Target, a protein annotated as an integron from an unclassified Methylobacterium, or possibly one domain of it: MNVPILMRGAIGEDACSETGKVIEVDPGIESFLPVQSGPGETPFREIGRLHNGDAVKVCEKIGPWIGIVYGSAPLGCRTTILVPVEQAYTGPCDHGWIMARNVNIDTK

Starting binder, a nanobody of 119 residues: QVQLQESGGGLVQAGGSLRLSCAASGTILSTIVVGWYRQAPGKQREWVAGILPGDRTLYADFVKGRFTISRDNAKNTVFLQMNSLKPEDTAVYYCNRPDGGPDGTPAPWGKGTQVTVSS

Computed backbone of the complex, before any changes:
Amino acid sequence: MNVPILMRGAIGEDACSETGKVIEVDPGIESFLPVQSGPGETPFREIGRLHNGDAVKVCEKIGPWIGIVYGSAPLGCRTTILVPVEQAYTGPCDHGWIMARNVNIDTK
Amino acid sequence: QVQLQESGGGLVQAGGSLRLSCAASGTILSTIVVGWYRQAPGKQREWVAGILPGDRTLYADFVKGRFTISRDNAKNTVFLQMNSLKPEDTAVYYCNRPDGGPDGTPAPWGKGTQVTVSS
Repeated sequence: MNVPILMRGAIGEDACSETGKVIEVDPGIESFLPVQSGPGETPFREIGRLHNGDAVKVCEKIGPWIGIVYGSAPLGCRTTILVPVEQAYTGPCDHGWIMARNVNIDTK
Repeated sequence: QVQLQESGGGLVQAGGSLRLSCAASGTILSTIVVGWYRQAPGKQREWVAGILPGDRTLYADFVKGRFTISRDNAKNTVFLQMNSLKPEDTAVYYCNRPDGGPDGTPAPWGKGTQVTVSS
């Protein structure tokens, strides 16, 4: 069950305006943060994995969950375009949902 | 504390319709994920449908267009319209929030509402 991530940009601003790093992933046997297909547990499922220090772009927040774009593509993720009307992310990078507590937002 | 209360269940014949309600106190339903789940005797609870902020709706494959989830923001209520009901839809229906509370803590399950579909 996959929930698309909505992109929202103010006029003159990037659609996914914040960037950050993954933090506070438990150091257990498998030290990774599951990326969920939607903002929550059931019916959503793991679709990816992140580790402490991985870069993410933040596009949306629902409760304690944030919709992120991560990974890379040859021409970028297309998260810095003007998106005057709220719409789903359809760019070439990975996307999904993680807990906001696991992201430290970069200061500018 | 968020509290969700189910209502609208009952007994109907196969092919009939019911409308379930999920009313909330302690939160604005348009800002969270709300899901409908069901549990038949002896089976595990299964997800049926969900509605997210921005009016995004999701359905389990077995729904096949028979159920519609919606939200009335003025009443702070989520509905599940169930049409073309089948005996296999007989279950206790629950609403809950899969996104959890502010810290991700699972929300408690309510009492649910019984739906019984006779052949």

The site was made largely of target loops, including Met1, Val3, Pro4 and Leu6 at the N-terminus, the stretch from Pro39 to Phe44, and Gly63 and Pro64. Strands supplied Glu60, Ile62, Trp65 and Met99. Residues are numbered sequentially along each chain, without an antibody scheme. All structures were computed, and every effect on binding was judged from a predicted interface rather than measured.

In the starting model, the binder's Val33 in CDR1 and Leu52, Pro53, Arg56 and Leu58 in CDR2 lay against the target. Framework Trp47 packed on the target's Met1 and Pro43, and framework Tyr37 hydrogen-bonded to the backbone of Thr42. In CDR3, Pro98 and Asp99 made backbone hydrogen bonds to the target's Glu41 and Trp65, respectively. Each trial edited the binder and was compared with the template, the best design up to that point.

The first trial, Leu58Val in CDR2, ranked worse than the starting design. Leucine had packed against both Met1 and Phe44 of the target, whereas valine reached only Met1. Both side chains are hydrophobic, so the cost probably lay in the shorter reach.

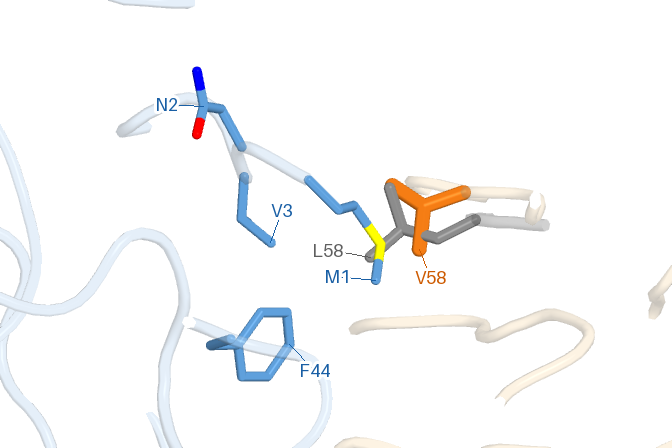
Leu58Val beside the target's Met1, Val3 and Phe44, with the old side chain in gray, the new one in orange and target residues in blue. Here and below, any dashes link polar atoms that lie close in one sampled model; the discussion ignores those that don't recur across predictions.

Tyr59Trp, next along CDR2, was predicted to be harmless but no improvement. Either ring only grazed the target's Met1. The binder's Leu58 gained a contact with the target's Val3, and its Pro98 one with Phe44, but these brought no evident benefit and the edit was not kept.

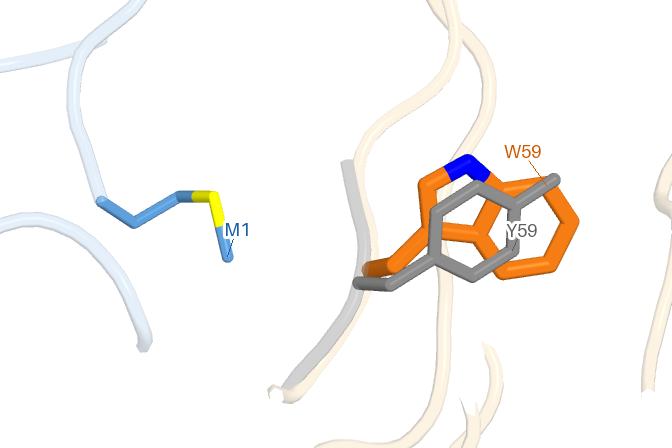
Tyr59Trp with the target's Met1.

With Leu52Lys, also in CDR2, the modelled interface deteriorated sharply. Leucine had rested on the target's Val3 and Pro39, and the variant could not be placed on the target with confidence. These nonpolar partners probably require a close hydrophobic fit, which a long, charged lysine would struggle to provide.

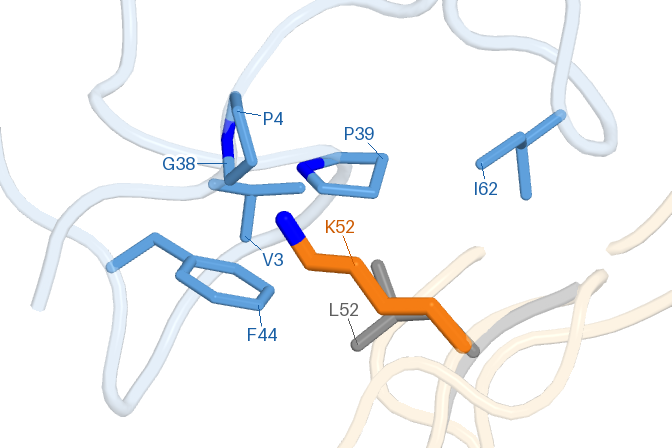
Leu52Lys laid onto the earlier design's pose, near the target's Val3, Pro39, Phe44 and Ile62.

Arg56Val was predicted to be harmful. This CDR2 arginine had formed a salt bridge with the target's Glu60, packed on Leu6 and hydrogen-bonded to the backbone of Pro4. Valine, short and uncharged, kept no consistent contact. The interactions vanished together, so their separate worth remained unknown.

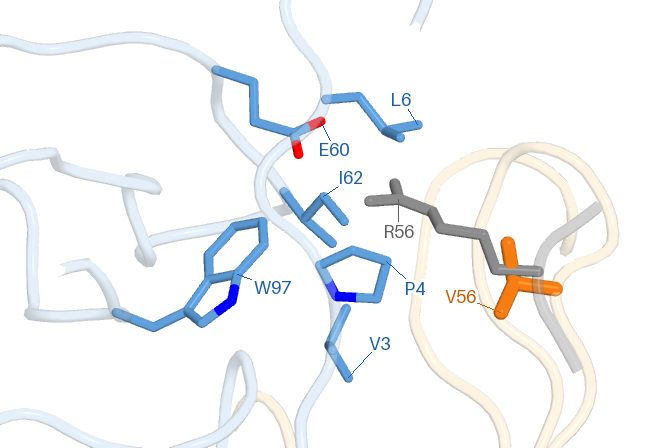
Arg56Val among the target's Pro4, Leu6, Glu60 and Ile62.

Val33Asp in CDR1 ranked far worse. Valine had packed on the target's Pro39, and with aspartate no reliable arrangement of the complex emerged. Size changed little, which suggested that the trouble was pressing a carboxylate against a nonpolar ring, where it would lose water without gaining a partner.

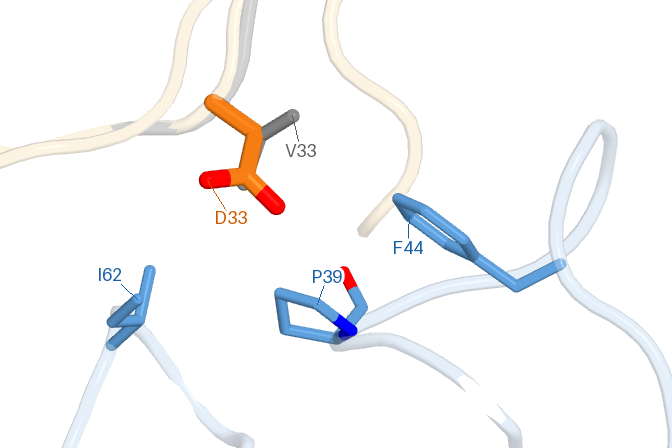
Val33Asp laid onto the earlier design's pose, near the target's Pro39, Phe44 and Ile62.

In CDR3, Gly100Glu was predicted to be very harmful. The glycine had hardly touched the target's Pro64, yet the variant had no dependable binding pose. Lost contacts could not explain this. Glycine permits backbone angles that other residues resist, and the loop may have needed that freedom.

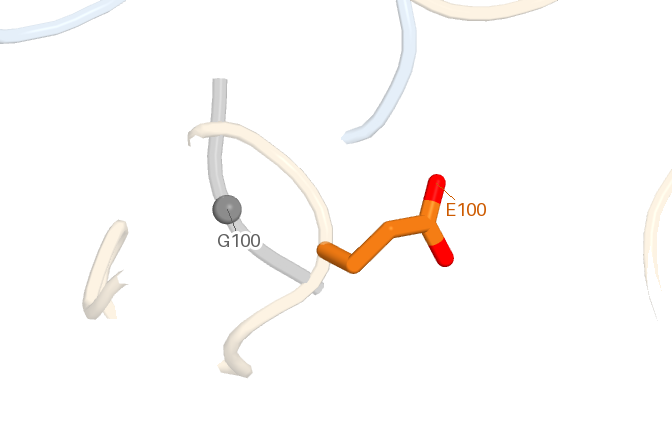
Gly100Glu, with no target residue close enough to be drawn.

The modelled interface improved with Gly101Arg, which became part of the template. Like the glycine before it, the arginine only brushed the target's Pro64, so the contacts did not account for the gain. This CDR3 position evidently had room for a large side chain.

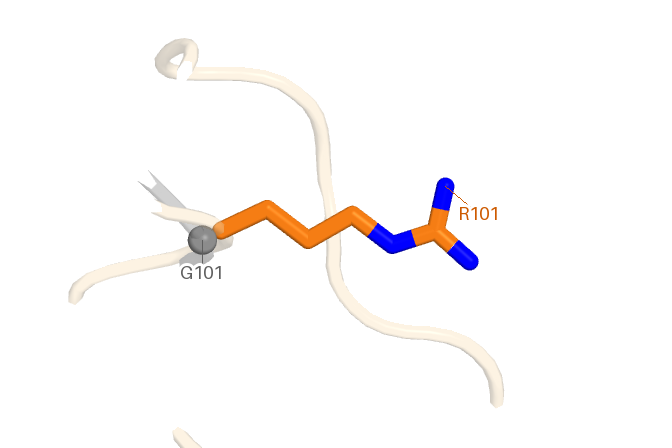
Gly101Arg, with no target residue within drawing range.

Arg101Tyr, at the same binder position, ranked better than the arginine template and was carried forward. Tyrosine made only glancing contact with the target's Pro64 and Met99, but the neighboring binder residue, Pro102, now packed on Pro64. The benefit may thus have been indirect, through a better seating of the loop. It did not require a positive charge here.

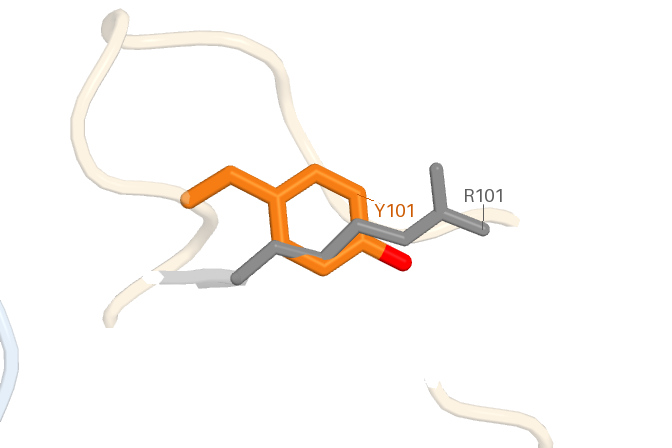
Arg101Tyr, with no target residue near enough to be shown.

Pro98Tyr made the modelled interface deteriorate severely. This CDR3 proline had shared a backbone-to-backbone hydrogen bond with the target's Glu41, and the variant's placement became uncertain. Tyrosine could in principle form such a bond, so the likelier causes were its bulk or the loss of proline's restraint on the loop.

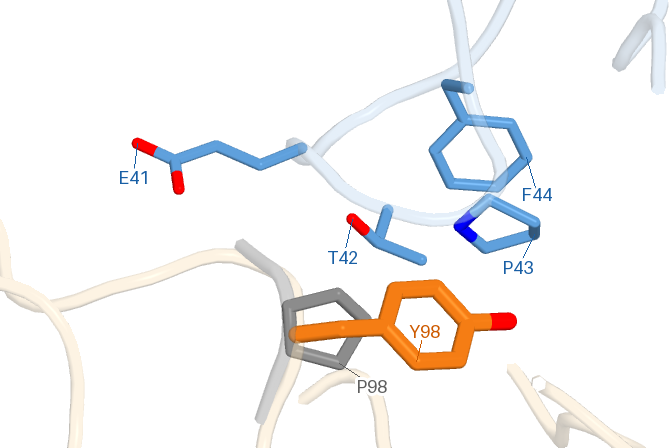
Pro98Tyr beside the target's Glu41, Thr42, Pro43 and Phe44.

Leu52Trp ranked far below the template. Leucine's packing on the target's Val3 and Pro39 gave way to a complex that could not be modelled confidently. Since a large hydrophobic ring fared as poorly as lysine had, the position appeared to select for size and shape as well as nonpolar character.

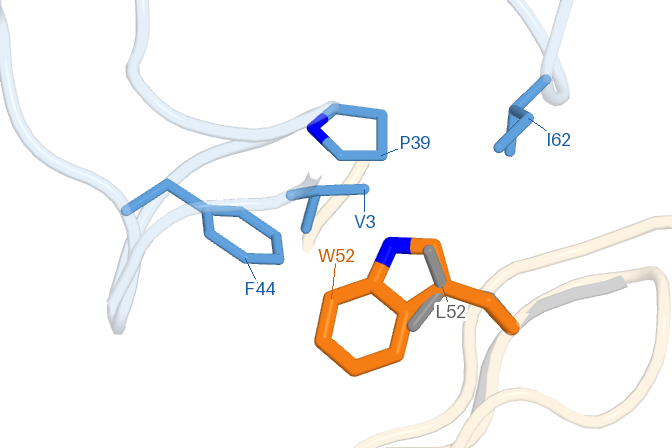
Leu52Trp laid onto the earlier design's pose, near the target's Val3, Pro39, Phe44 and Ile62.

Asp99Pro in CDR3 was predicted to do great harm. In the template, aspartate packed on the target's Pro64 and made a backbone hydrogen bond to Trp65, while the proline variant found no convincing pose. Proline lacks an amide hydrogen and restricts the backbone, and either property could have disrupted this close approach.

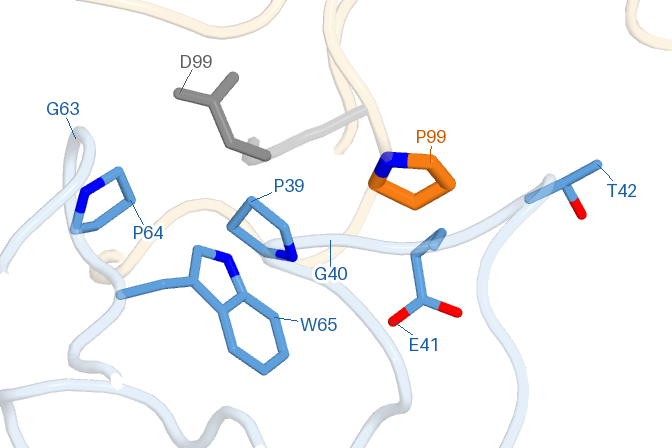
Asp99Pro laid onto the earlier design's pose, near the target's Pro39, Gly40, Pro64 and Trp65.

Tyr59Lys left the ranking about where it was, and the template stood. Lysine, like tyrosine, merely skimmed the target's Met1. The same residue type had been very damaging at binder position 52, but here at the rim its charge could presumably stay in water.

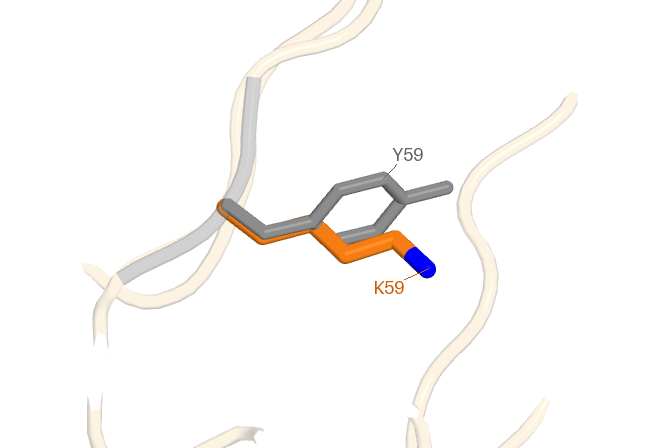
Tyr59Lys, with no target residue close enough to be drawn.

Gly100Asp ranked much worse. Again a glycine with only a faint contact to the target's Pro64 was replaced, and again the pose became unreliable. Shortening the acidic side chain from glutamate to aspartate offered no rescue.

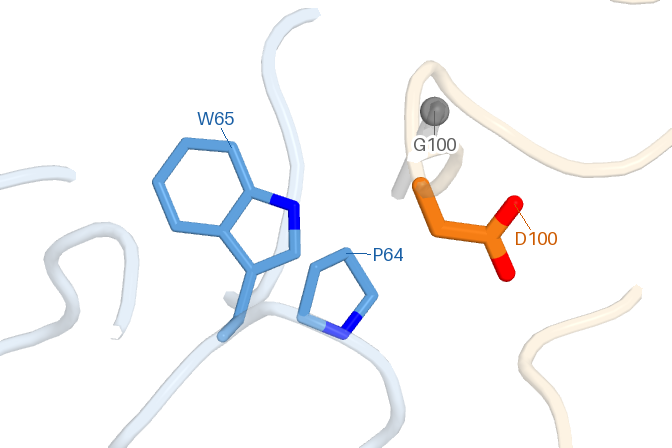
Gly100Asp with the target's Pro64 and Trp65.

Tyr59Gln was predicted to be neutral and was not adopted. Glutamine kept the same marginal contact with the target's Met1. Aromatic, charged and neutral polar residues had now ranked alike here, suggesting that this side chain contributed little to recognition.

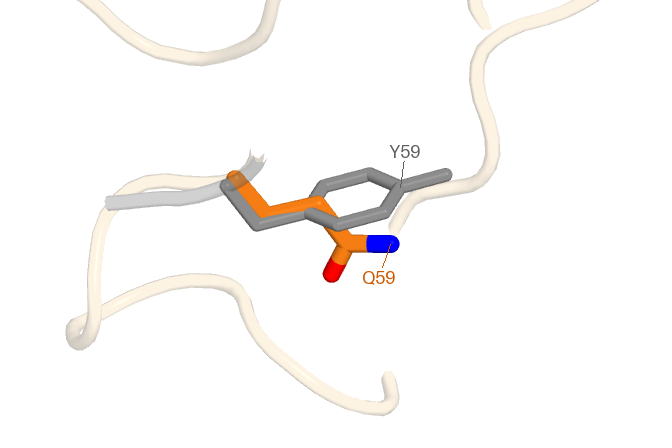
Tyr59Gln, with no target residue within drawing range.

The modelled interface deteriorated with Asp99Tyr. The ring packed on the target's Gly40, Pro64 and Trp65, but the backbone hydrogen bond to Trp65 was lost, as was the packing of the binder's Pro102 on Pro64. Elsewhere, the binder's Pro98 met the target's Phe44, and Arg56 regained a bond to the Pro4 backbone that the template lacked. The added contacts apparently did not make up for the disturbed fit of CDR3.

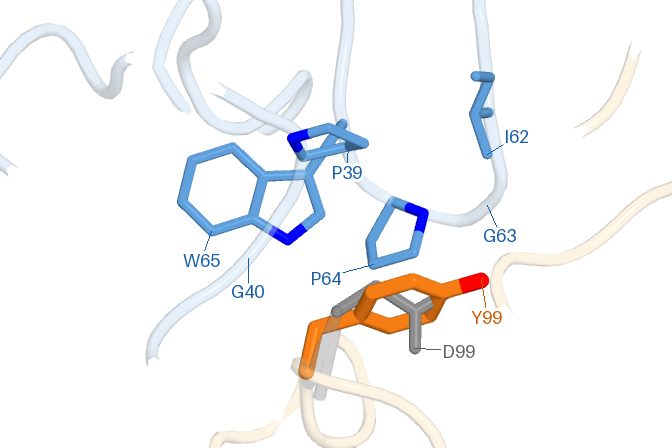
Asp99Tyr among the target's Gly40, Gly63, Pro64 and Trp65.

Gly104Trp, further along CDR3, was predicted to be strongly harmful. Glycine had lain just within reach of the target's Met99 and Arg101, and the tryptophan variant could not be positioned with confidence. Such faint contacts explained little, though crowding or a strained turn was plausible.

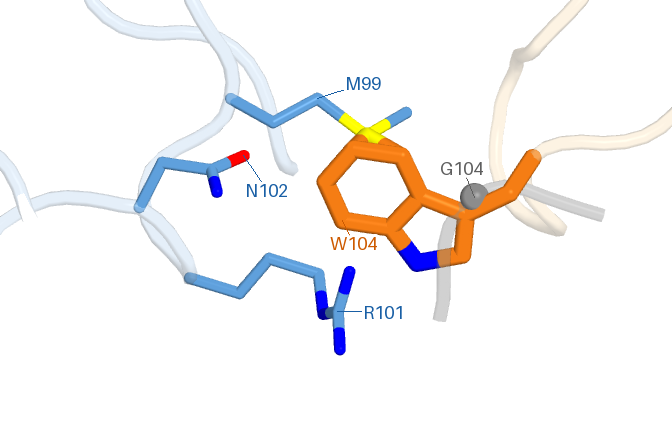
Gly104Trp near the target's Met99, Arg101 and Asn102.

Val33Tyr ranked far worse than the template. The tyrosine packed on the target's Phe44, but valine's contact with Pro39 was gone. Taken with the aspartate result, this suggested a space suited to a small nonpolar residue, for which a new aromatic contact was no substitute.

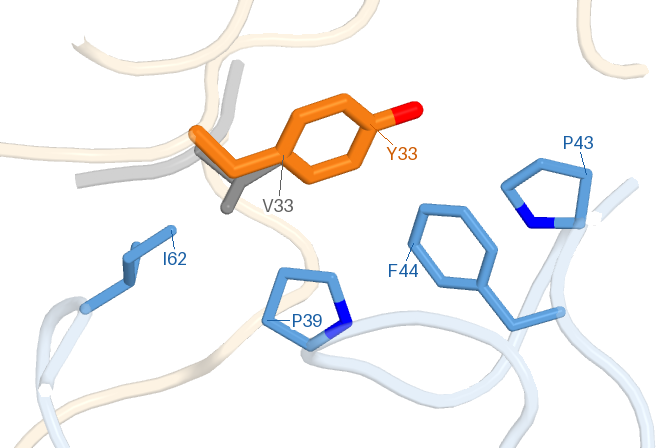
Val33Tyr beside the target's Pro39, Pro43, Phe44 and Ile62.

Asp99Glu was predicted to be harmful. Glutamate preserved the charge, the packing on the target's Pro64 and the backbone hydrogen bond to Trp65, so the contacts left the decline unexplained. Aspartate's compact shape may have mattered, a reading also consistent with the tyrosine and proline results.

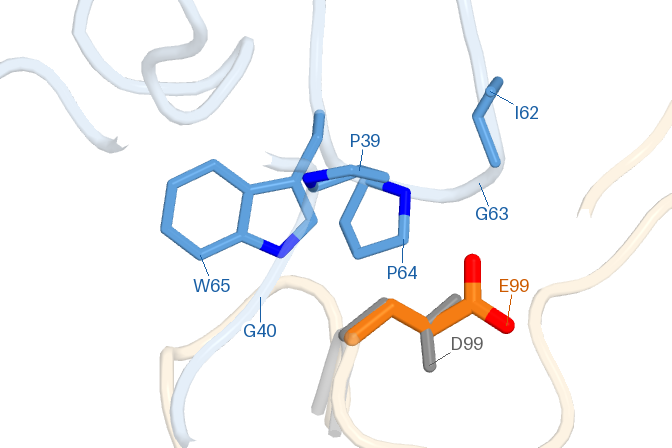
Asp99Glu among the target's Gly40, Gly63, Pro64 and Trp65.

With Gly100Ser, the modelled interface deteriorated drastically. Glycine's slight touch on the target's Pro64 again gave way to an uncertain pose. Serine is small and uncharged, so negative charge could not be the common cause at this position. More probably, the loop's conformation or the available space disfavored having a side chain at all.

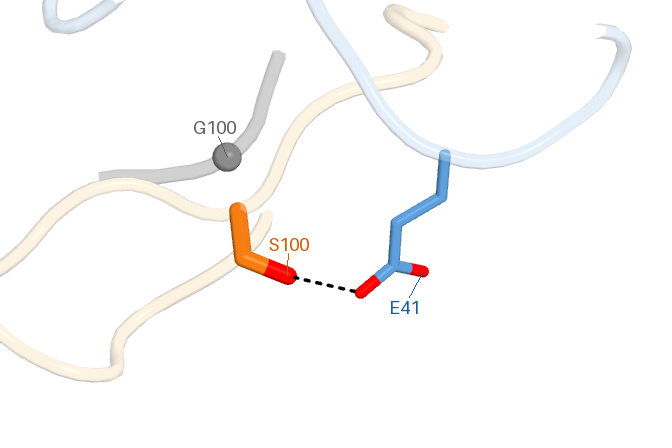
Gly100Ser with the target's Glu41.

The best design overall was the template that emerged from Gly101Arg followed by Arg101Tyr, a net change of Gly101Tyr. It ranked far better than the starting nanobody, although its predicted interface was only moderately confident.

Final sequence: QVQLQESGGGLVQAGGSLRLSCAASGTILSTIVVGWYRQAPGKQREWVAGILPGDRTLYADFVKGRFTISRDNAKNTVFLQMNSLKPEDTAVYYCNRPDGYPDGTPAPWGKGTQVTVSS

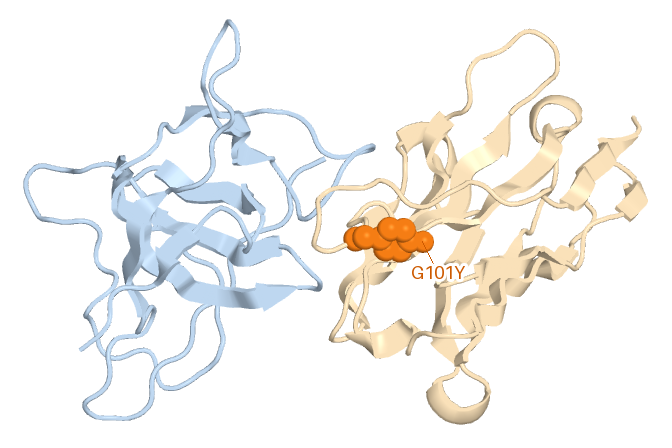
The whole final complex, with the target in pale blue, the binder in pale orange and the side chain that differs from the start, Tyr101, as orange spheres.

Against this target, the predictions favored closely fitted nonpolar side chains in CDR1 and CDR2: a small Val33 on the target's Pro39, Leu52 on Val3 and Pro39, and Leu58 with enough reach for both Met1 and Phe44. They also favored a long, basic Arg56, which packed on the target's Leu6 and paired with Glu60. The binder's Tyr37, Trp47 and Pro53 retained their contacts but were never edited, so their preferences remained untested.

In CDR3, the predictions favored keeping Pro98 and Asp99, with their backbone bonds to the target's Glu41 and Trp65, and the glycines at 100 and 104. Gains came only at binder position 101, where tyrosine ranked best of the residues tried and was accompanied by Pro102 packing on the target's Pro64. Position 59 accepted varied chemistry without benefit. The changes to avoid were charge or extra bulk at 33 and 52, shortening at 56 and 58, a large ring at 98 or 104, and even conservative substitutions at 99 and 100.